Side-chain changes in a nanobody against an archaeal monooxygenase

The target was an archaeal antibiotic biosynthesis monooxygenase, with this sequence: MTITLIATMSIREGMMEDAKKALKEGVPKVLANEPGLLEYSPHTVGGKGNENLIIFYEIYKDQEAQKIHGENQRKFDFMHTFGRYVDRNVPVDFKFCSKIL

The binder, a nanobody numbered sequentially along its chain, started as: QVQLQESGGGLVQAGGSLRLSCAVSGSGFTIKGAGWYRQAPGKQREFVASIDSDGSTKYRDSVKGRFTISRDNAKNTVYLQMNSLKPEDTAVYYCNAEIRNDFRAFVDFRYWGQGTQVTVSS

Structure prediction before any mutation:
């Protein structure tokens, strides 16, 4: 049974372009290394007041794939680079989703 | 979602003691560091004590020797033992914690509790 997750993170003021650059370089490497990670796509959010948000749309093949992703996050240097642009004073939001169709 | 809730505040006479608790609820996380801050009416929030993941502690000078911060990792709870309380210690006490979520293990997010009132009477 697949696991679908929407994760919302806030980026520090003035750091969005640096954050995007880190993700453009790093996300393809995550996907290449994790065959059970079926979707891993960061998005900017439109609308006034959302200028510092990034939403990750994530689909895992199963719980084991999600566990592997969690363990791997410490291993990728670019994740630590991206992490420096994240506003740690705004806790991450996780929404676990189910398809309607 | 991770949530922090303080308890153990109240009214106590000068020289008395209180023990504050900060319970961290939720699952799939590790507490990396935690601390206590306080805010009296009309003043800025100020640091009281902190404890890191290795158990190292730091204290505001005015509470050193009187207050002890500790943690119980099995209960995901942080404590502040407050002895020899003075009227100057009257404030709302807030816990905070740096939380590493299992699914975002490259950022330690800062969480705050809602606060608990401590009032020390003469």
């Amino acid at each position: 049974m697949t696991i679908t997750l929407i994760a919302t993170m806030s980026i520090r003021e003035g750091m969005m372009e640096d954050a995007k650059k880190a993700l453009k370089e790093g996300v393809p490497k995550v996907l290449a290394n994790e065959p059970g990670l079926l979707e891993y796509s960061p998005h900017t959010v439109g609308g006034k007041g959302n200028e510092n948000l990034i939403i990750f749309y994530e689909i895992y093949k199963d719980q084991e794939a999600q566990k592997i992703h969690g363990e791997n996050q410490r291993k990728f240097d670019f994740m630590h680079t991206f992490g420096r642009y994240v506003d740690r004073n705004v806790p991450v939001d996780f929404k676990f989703c189910s398809k309607i169709l | 979602q991770v949530q922090l809730q303080e308890s153990g505040g109240g009214l106590v006479q000068a020289g008395g003691s209180l023990r504050l608790s900060c319970a961290v609820s939720g699952s799939g996380f590790t507490i990396k560091g935690a601390g206590w801050y306080r805010q009296a009416p009309g003043k800025q929030r100020e640091f009281v004590a902190s404890i890191d993941s290795d158990g190292s502690t730091k204290y505001r000078d005015s509470v050193k020797g009187r207050f002890t911060i500790s943690r119980d990792n099995a209960k995901n709870t942080v404590y502040l033992q407050m002895n020899s309380l003075k009227p100057e210690d009257t404030a709302v006490y807030y816990c905070n914690a740096e939380i590493r979520n299992d699914f975002r293990a490259f950022v330690d997010f800062r969480y705050w509790g809602q606060g608990t009132q401590v009032t020390v009477s003469s």

All structures and binding outcomes here were computational predictions, and none was checked by experiment.

The first step was Phe103Ser, in the binder's CDR3 loop, and its predicted effect was neutral. Phenylalanine had rested against the target's Gln66 and Phe94, with its backbone hydrogen-bonded to Gln73. Serine gave up Gln66 but kept the other contacts, suggesting that the aromatic ring brought little net benefit. The starting design remained the current lead.

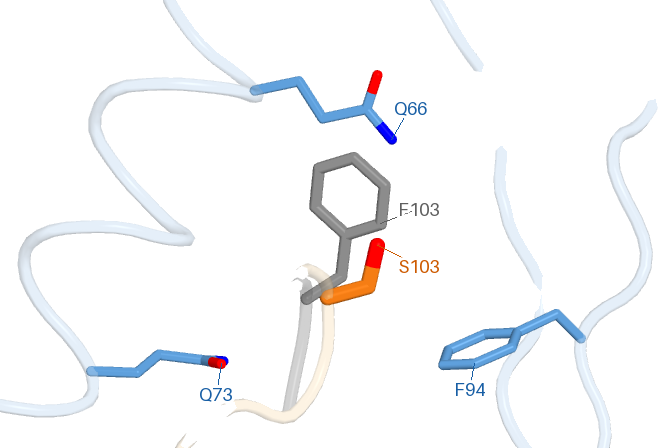
Phe103Ser near the target's Gln66, Gln73 and Phe94, with the old side chain gray, the new one orange and target residues blue. Each close-up shows one of several predicted models, with close polar atoms joined by dashes; only those that persist from model to model count as bonds in the text.

With Phe106Thr, also in CDR3, the binder was less likely to bind, by the model. The ring had lain among the target's Met9, Gln73, Met79, Phe82 and Gly83. Threonine touched His80 and hydrogen-bonded to the Met79 backbone, but lost Met9, Phe82 and Gly83. A small polar group was probably a poor substitute in this largely hydrophobic site, and Phe106 stayed.

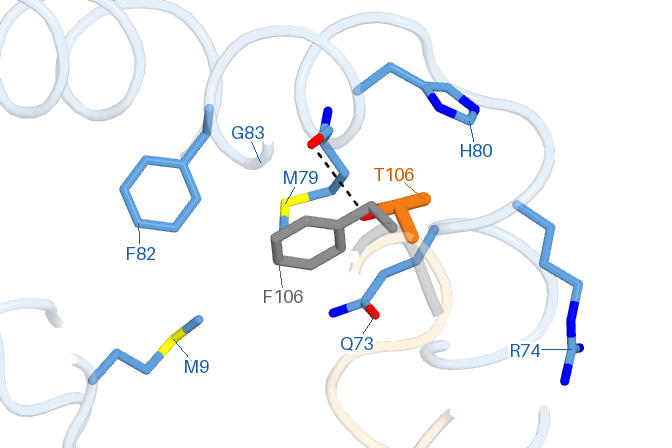
Phe106Thr among the target's Met9, Gln73, Met79, His80, Phe82 and Gly83.

The mutation Phe103Leu outperformed the current lead in silico and was carried forward. Like phenylalanine, leucine met the target's Gln66 and Phe94 and made the backbone hydrogen bond to Gln73. The unchanged partners did not explain the gain, though a smaller, more flexible side chain may have fitted between them more comfortably.

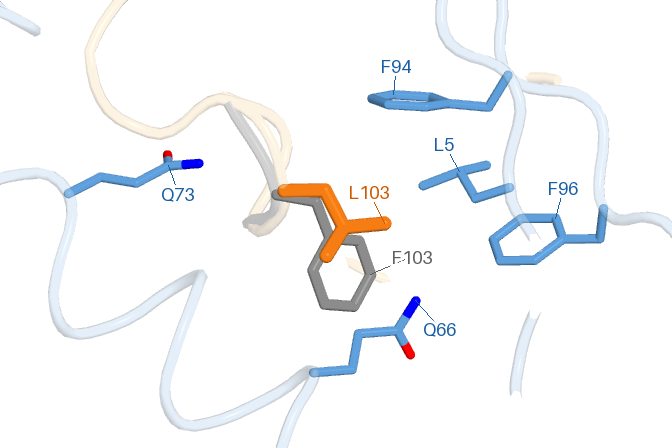
Phe103Leu with the target's Leu5, Gln66, Gln73, Phe94 and Phe96.

Next came Arg110Asp, whose predicted effect was strongly negative. The binder's Arg110, in CDR3, had formed a backbone-to-backbone hydrogen bond with the target's Arg88, despite bringing their positive charges close together. An acid might seem a natural partner for that target arginine, yet the model could no longer place the binder reliably. With no dependable structure, the cause remained unclear, and Arg110 was retained.

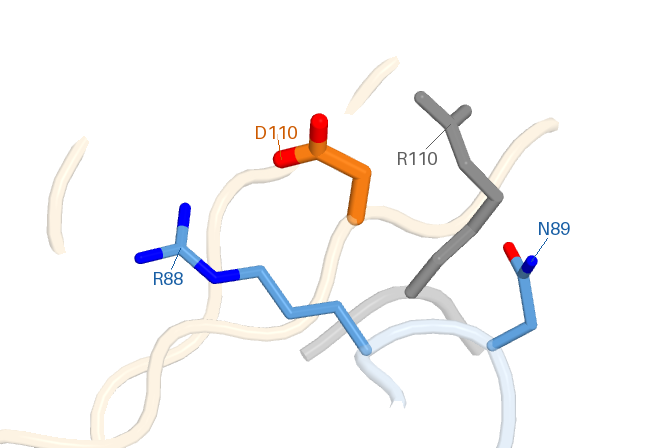
Arg110Asp beside the target's Arg88 and Asn89.

Leu103Asn left the binder about as likely to bind, by the model, so leucine stayed. Asparagine preserved the contacts with the target's Gln66, Gln73 and Phe94, reached Leu5 and added a hydrogen bond to Gln66. It resembles leucine in size and branching, which suggested that shape counted for more here than hydrophobicity alone.

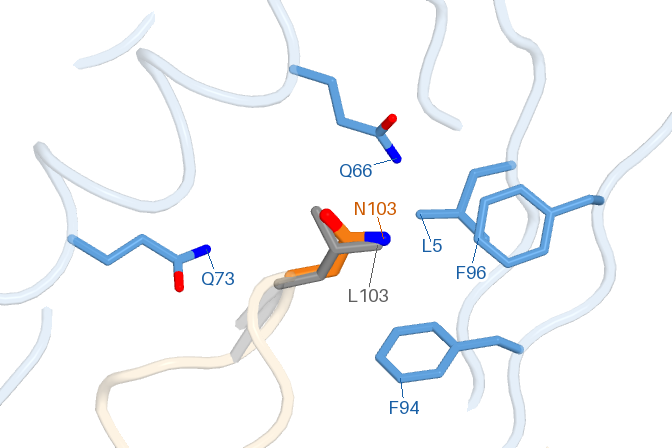
Leu103Asn with the target's Leu5, Gln66, Gln73, Phe94 and Phe96.

At the neighboring CDR3 position, Asp102Tyr performed on a par with the current lead in silico. Aspartate had only grazed the target's Gly70 and Gln73, whereas tyrosine lay against Gly70 and hydrogen-bonded to Gln66. Meanwhile the binder's Phe109 lost touch with the target's Val90. The new contacts brought no net advantage, and the mutation was not kept.

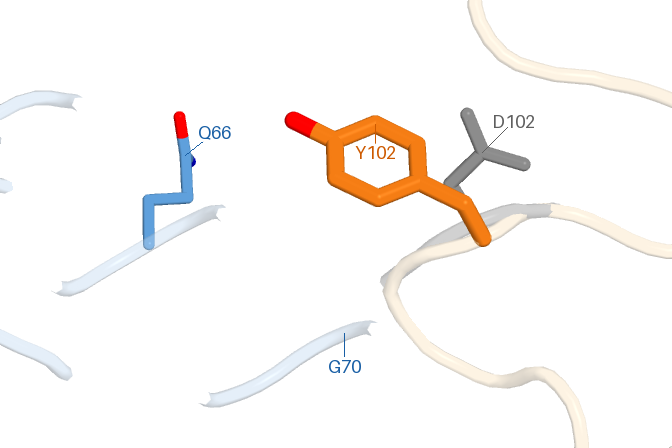
Asp102Tyr near the target's Gln66 and Gly70.

Val107Phe underperformed severely in silico and was discarded. This CDR3 valine had sat against the target's Gly83 and Val86, and the ring reached further, to Met9, Met79, Phe82 and Arg88. But the binder's Phe106 already used much of that surface, and it now lost Met9 and picked up the target's Arg74 and His80. Also gone were the salt bridge from the binder's Glu98 to the target's Arg88 and the backbone hydrogen bond from the binder's Ala105 to the target's Gln73. The new ring apparently competed with its neighbor and displaced the loop.

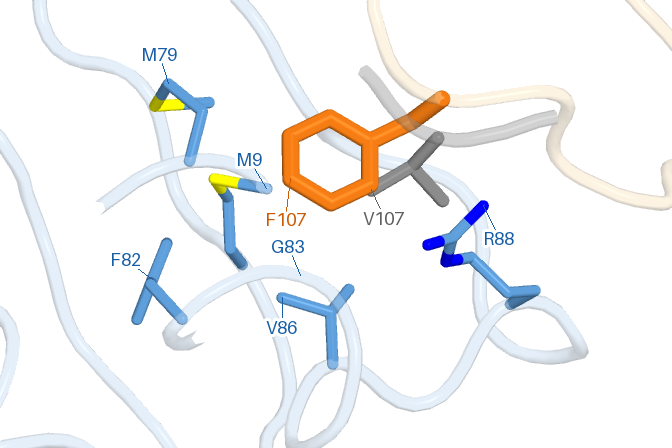
Val107Phe among the target's Met9, Met79, Phe82, Gly83, Val86 and Arg88.

For Asn101His, in CDR3, the predicted effect was positive, and this design became the current lead. Asparagine had contacted the target's Phe94, while histidine covered both Phe94 and Val92. A flat ring plausibly suited this nonpolar stretch better than a small amide did. The gain came even though the binder's Phe109 lost its contact with the target's Val90.

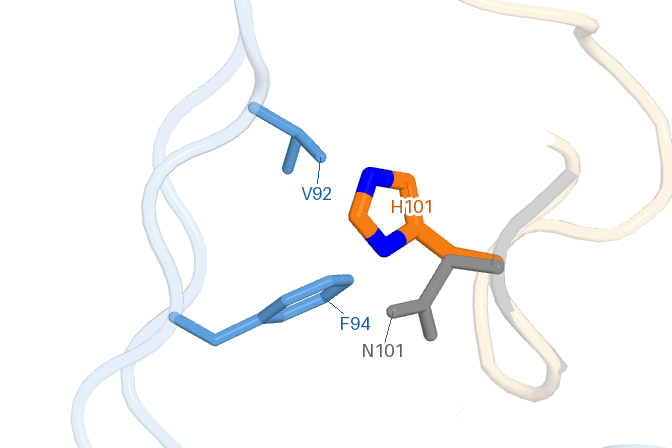
Asn101His against the target's Val92 and Phe94.

Tyr111Trp made the binder far less likely to bind, by the model, and tyrosine was kept. At this position near the end of CDR3, both rings rested on the target's Pro91, so the contacts offered no explanation. The bulkier indole may have been hard to accommodate, but that was only a guess.

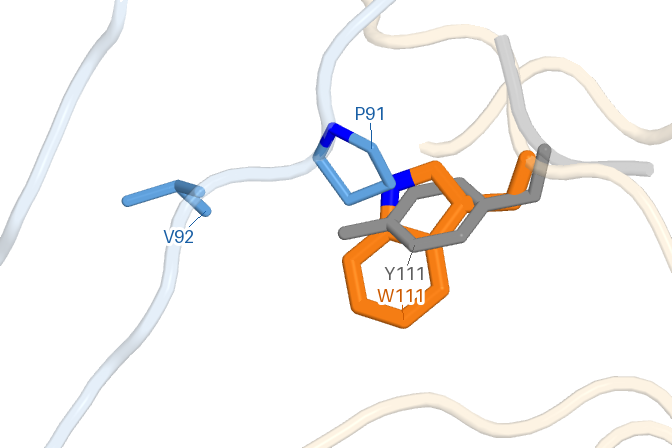
Tyr111Trp beside the target's Pro91 and Val92.

The next step, Leu103Val, underperformed in silico and was dropped. In the current lead, leucine touched the target's Phe96 as well as Gln66 and Phe94. Valine exchanged Phe96 for Leu5 while keeping the backbone bond to Gln73, and the binder's Phe109 came away from the target's Pro91. Lost reach alone was an unlikely cause, since serine had matched phenylalanine here, so branching next to the backbone may have fitted the loop poorly.

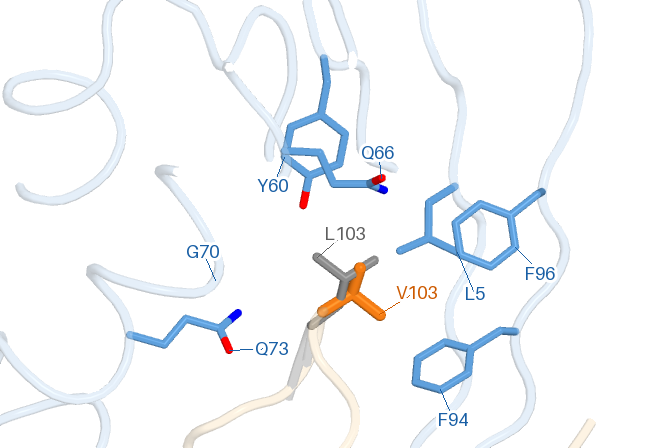
Leu103Val with the target's Leu5, Gln66, Gln73, Phe94 and Phe96.

The predicted effect of Leu103Glu was strongly negative, and leucine again remained. Glutamate held no consistent contact with the target, forfeiting Gln66, Phe94, Phe96 and the backbone bond to Gln73. The binder's Phe109 also lost the target's Pro91. Because neutral, polar asparagine had been tolerated, the likely difficulty was placing a charge against a partly aromatic surface.

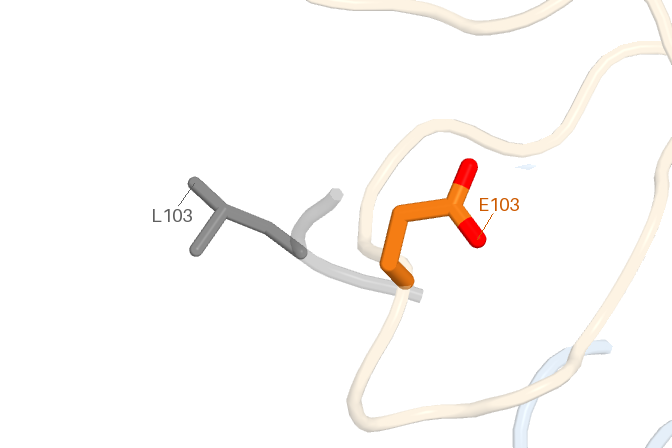
Leu103Glu, with the old binder laid onto the new pose.

Val107Met made no appreciable difference in silico and was not adopted. Methionine kept the target's Gly83 and Val86 and added Arg88. In exchange, the binder's Phe106, Asp108 and Phe109 lost, respectively, a contact with the target's Met9, a backbone hydrogen bond to Arg88 and a contact with Pro91. A flexible chain seemed easier to accommodate here than the rigid ring had been.

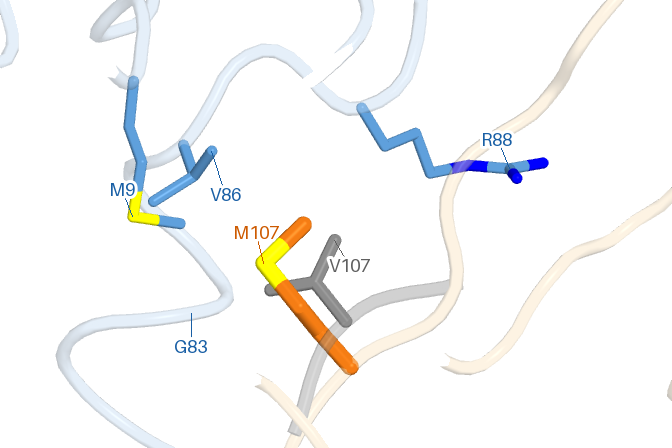
Val107Met near the target's Met9, Gly83, Val86 and Arg88.

With His101Phe, the binder was neither more nor less likely to bind, by the model, and histidine stayed. Both rings covered the target's Val92 and Phe94, consistent with ring shape being the useful feature. Any benefit from greater hydrophobicity may have been offset nearby, where the binder's Leu103 lost the target's Phe94 and the binder's Phe109 lost the target's Pro91.

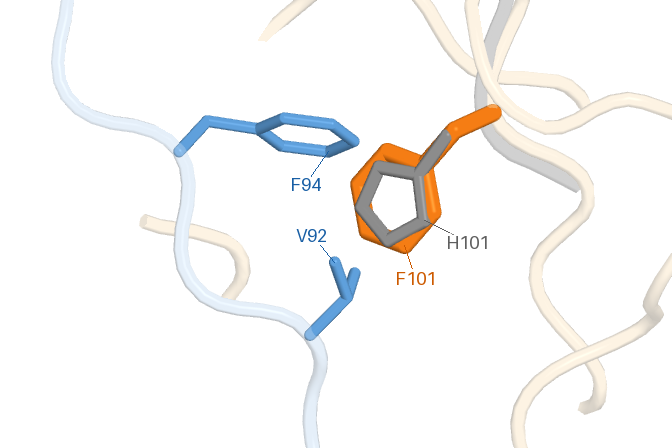
His101Phe against the target's Val92 and Phe94.

Leu103Arg had a negative predicted effect and was set aside. Arginine retained leucine's contacts with the target's Gln66, Gln73, Phe94 and Phe96 and added a hydrogen bond to Gln66, although the binder's Phe109 lost the target's Pro91. Together with glutamate, this suggested that the site disfavored either charge. Arginine's long nonpolar stem may have softened the penalty.

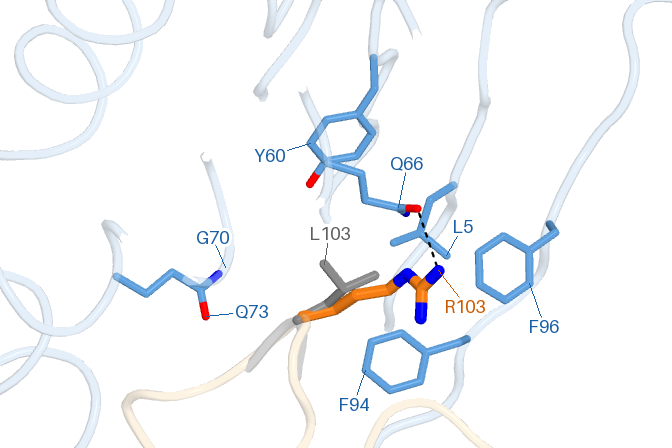
Leu103Arg with the target's Gln66, Gln73, Phe94 and Phe96.

Ala105Leu, in the middle of CDR3, underperformed the current lead in silico. Alanine had touched the target's Arg74 and made backbone hydrogen bonds to both Gln73 and Arg74. Leucine still touched Arg74 but lost the bond to it, and the binder's Arg104 lost contact with the target's Phe56. The extra bulk probably hindered the loop's close approach to the helix, and alanine was kept.

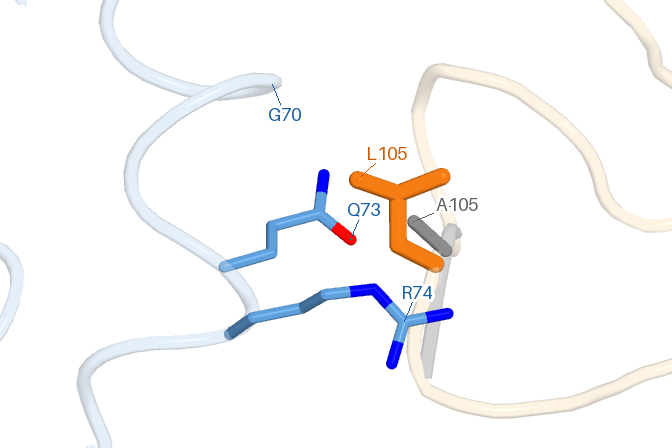
Ala105Leu beside the target's Gly70, Gln73 and Arg74.

For Asp102Ala, the predicted effect was negligible, and the current lead stood. Alanine, like aspartate, merely brushed the target's Gly70 and Gln73. Removing the charge carried no apparent cost, as would be expected at the edge of an interface.

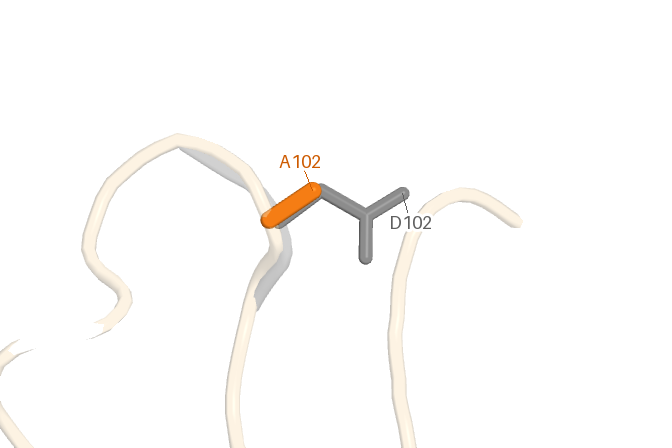
Asp102Ala in the binder's CDR3 loop.

After Leu103Pro, the binder was much less likely to bind, by the model, and the mutation was rejected. No trustworthy arrangement of the complex emerged. Leucine had combined side-chain packing with a backbone hydrogen bond to the target's Gln73. Proline restricts the backbone and lacks an amide hydrogen, so it may have prevented the loop from taking the required shape.

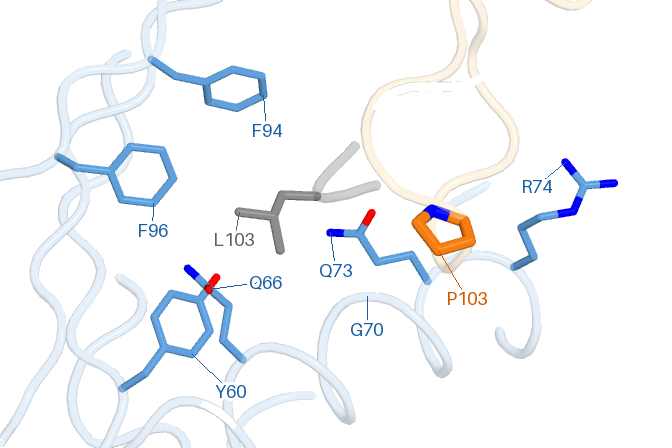
Leu103Pro laid onto the earlier design's pose, near the target's Gln66, Gln73, Phe94 and Phe96.

Asp102Glu matched the current lead in silico and was not carried forward. The longer acid still only skimmed the target's Gly70 and Gln73. With tyrosine and alanine also neutral, this position appeared largely indifferent to size and charge.

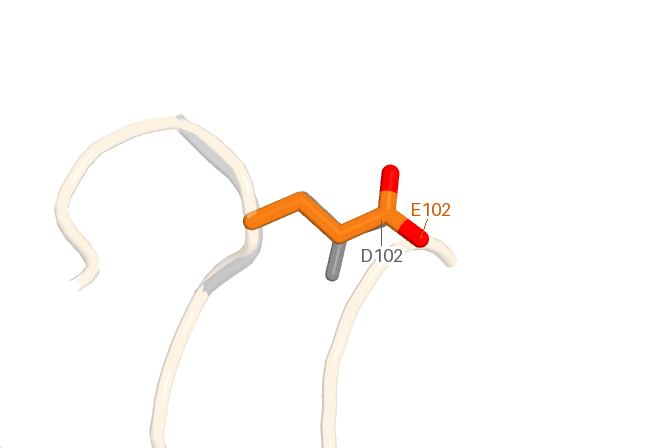
Asp102Glu in the binder's CDR3 loop.

Arg104Val, in CDR3, outperformed the current lead in silico and replaced it. Arginine had lain against the target's Met9, Phe56 and Phe94 and formed a salt bridge with Glu58. Valine gave up that bridge and Phe56, but kept Met9, Phe94 and the backbone bond to Gln73. Nearby, the binder's Asp102 gained a salt bridge to the target's Arg74, and the binder's Ala105 shifted its side-chain contact from that arginine to the target's Gln73. A compact hydrophobic group may have suited these surroundings better than a long charged one, though the loop's adjustment could also have contributed.

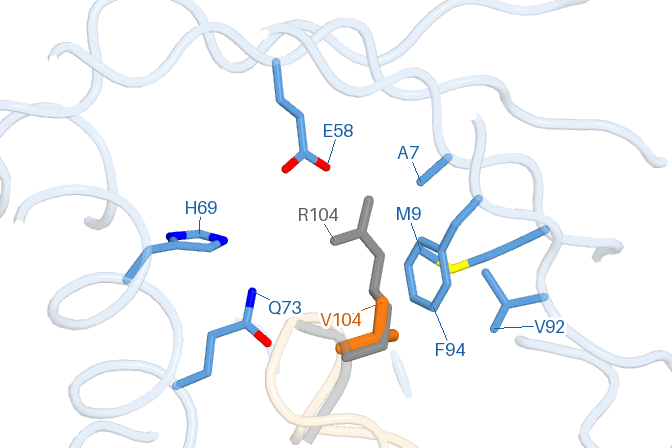
Arg104Val among the target's Met9, Glu58, Gln73, Val92 and Phe94.

The best design overall carried Asn101His + Phe103Leu + Arg104Val. It was far more likely to bind than the starting nanobody, by the model, and its interface was predicted with confidence.

Its sequence was: QVQLQESGGGLVQAGGSLRLSCAVSGSGFTIKGAGWYRQAPGKQREFVASIDSDGSTKYRDSVKGRFTISRDNAKNTVYLQMNSLKPEDTAVYYCNAEIRHDLVAFVDFRYWGQGTQVTVSS

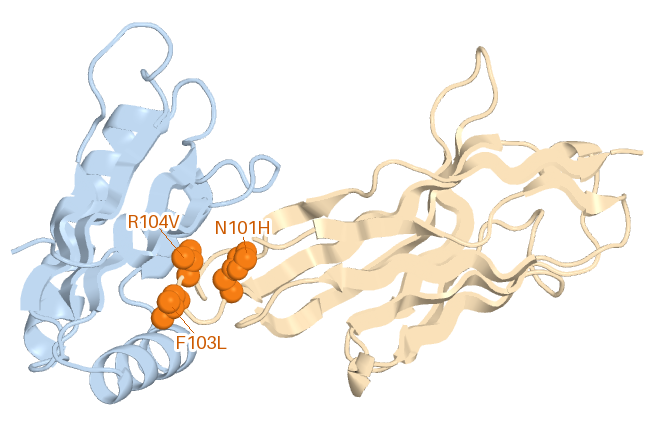
The final complex, with the target pale blue, the binder pale orange and side chains that differ from the start as orange spheres.

For this target, the predictions favored a CDR3 loop that laid uncharged side chains on hydrophobic surfaces while its backbone bonded to the target's Gln73, through binder positions 103 to 105, and to Arg88, through position 110. Around the target's Phe94, they favored a ring at binder position 101, leucine or the similarly shaped asparagine at 103, and valine at 104. Toward the target's helical residues Gln73 to Gly83, they preferred a small alanine at binder position 105, a large hydrophobic phenylalanine at 106, and valine or flexible methionine at 107. The binder's Phe109 and Tyr111 covered the target loop around Pro91, and the binder's Glu98 paired with the target's Arg88, although only Tyr111 among these was varied. Binder position 102 was permissive, but its later salt bridge went untested.

The predictions argued against charge, proline or valine at binder position 103, leucine at 105, threonine at 106, a second ring at 107, aspartate at 110 and tryptophan at 111. They generally favored a good fit for the whole loop over extra contacts for any one side chain.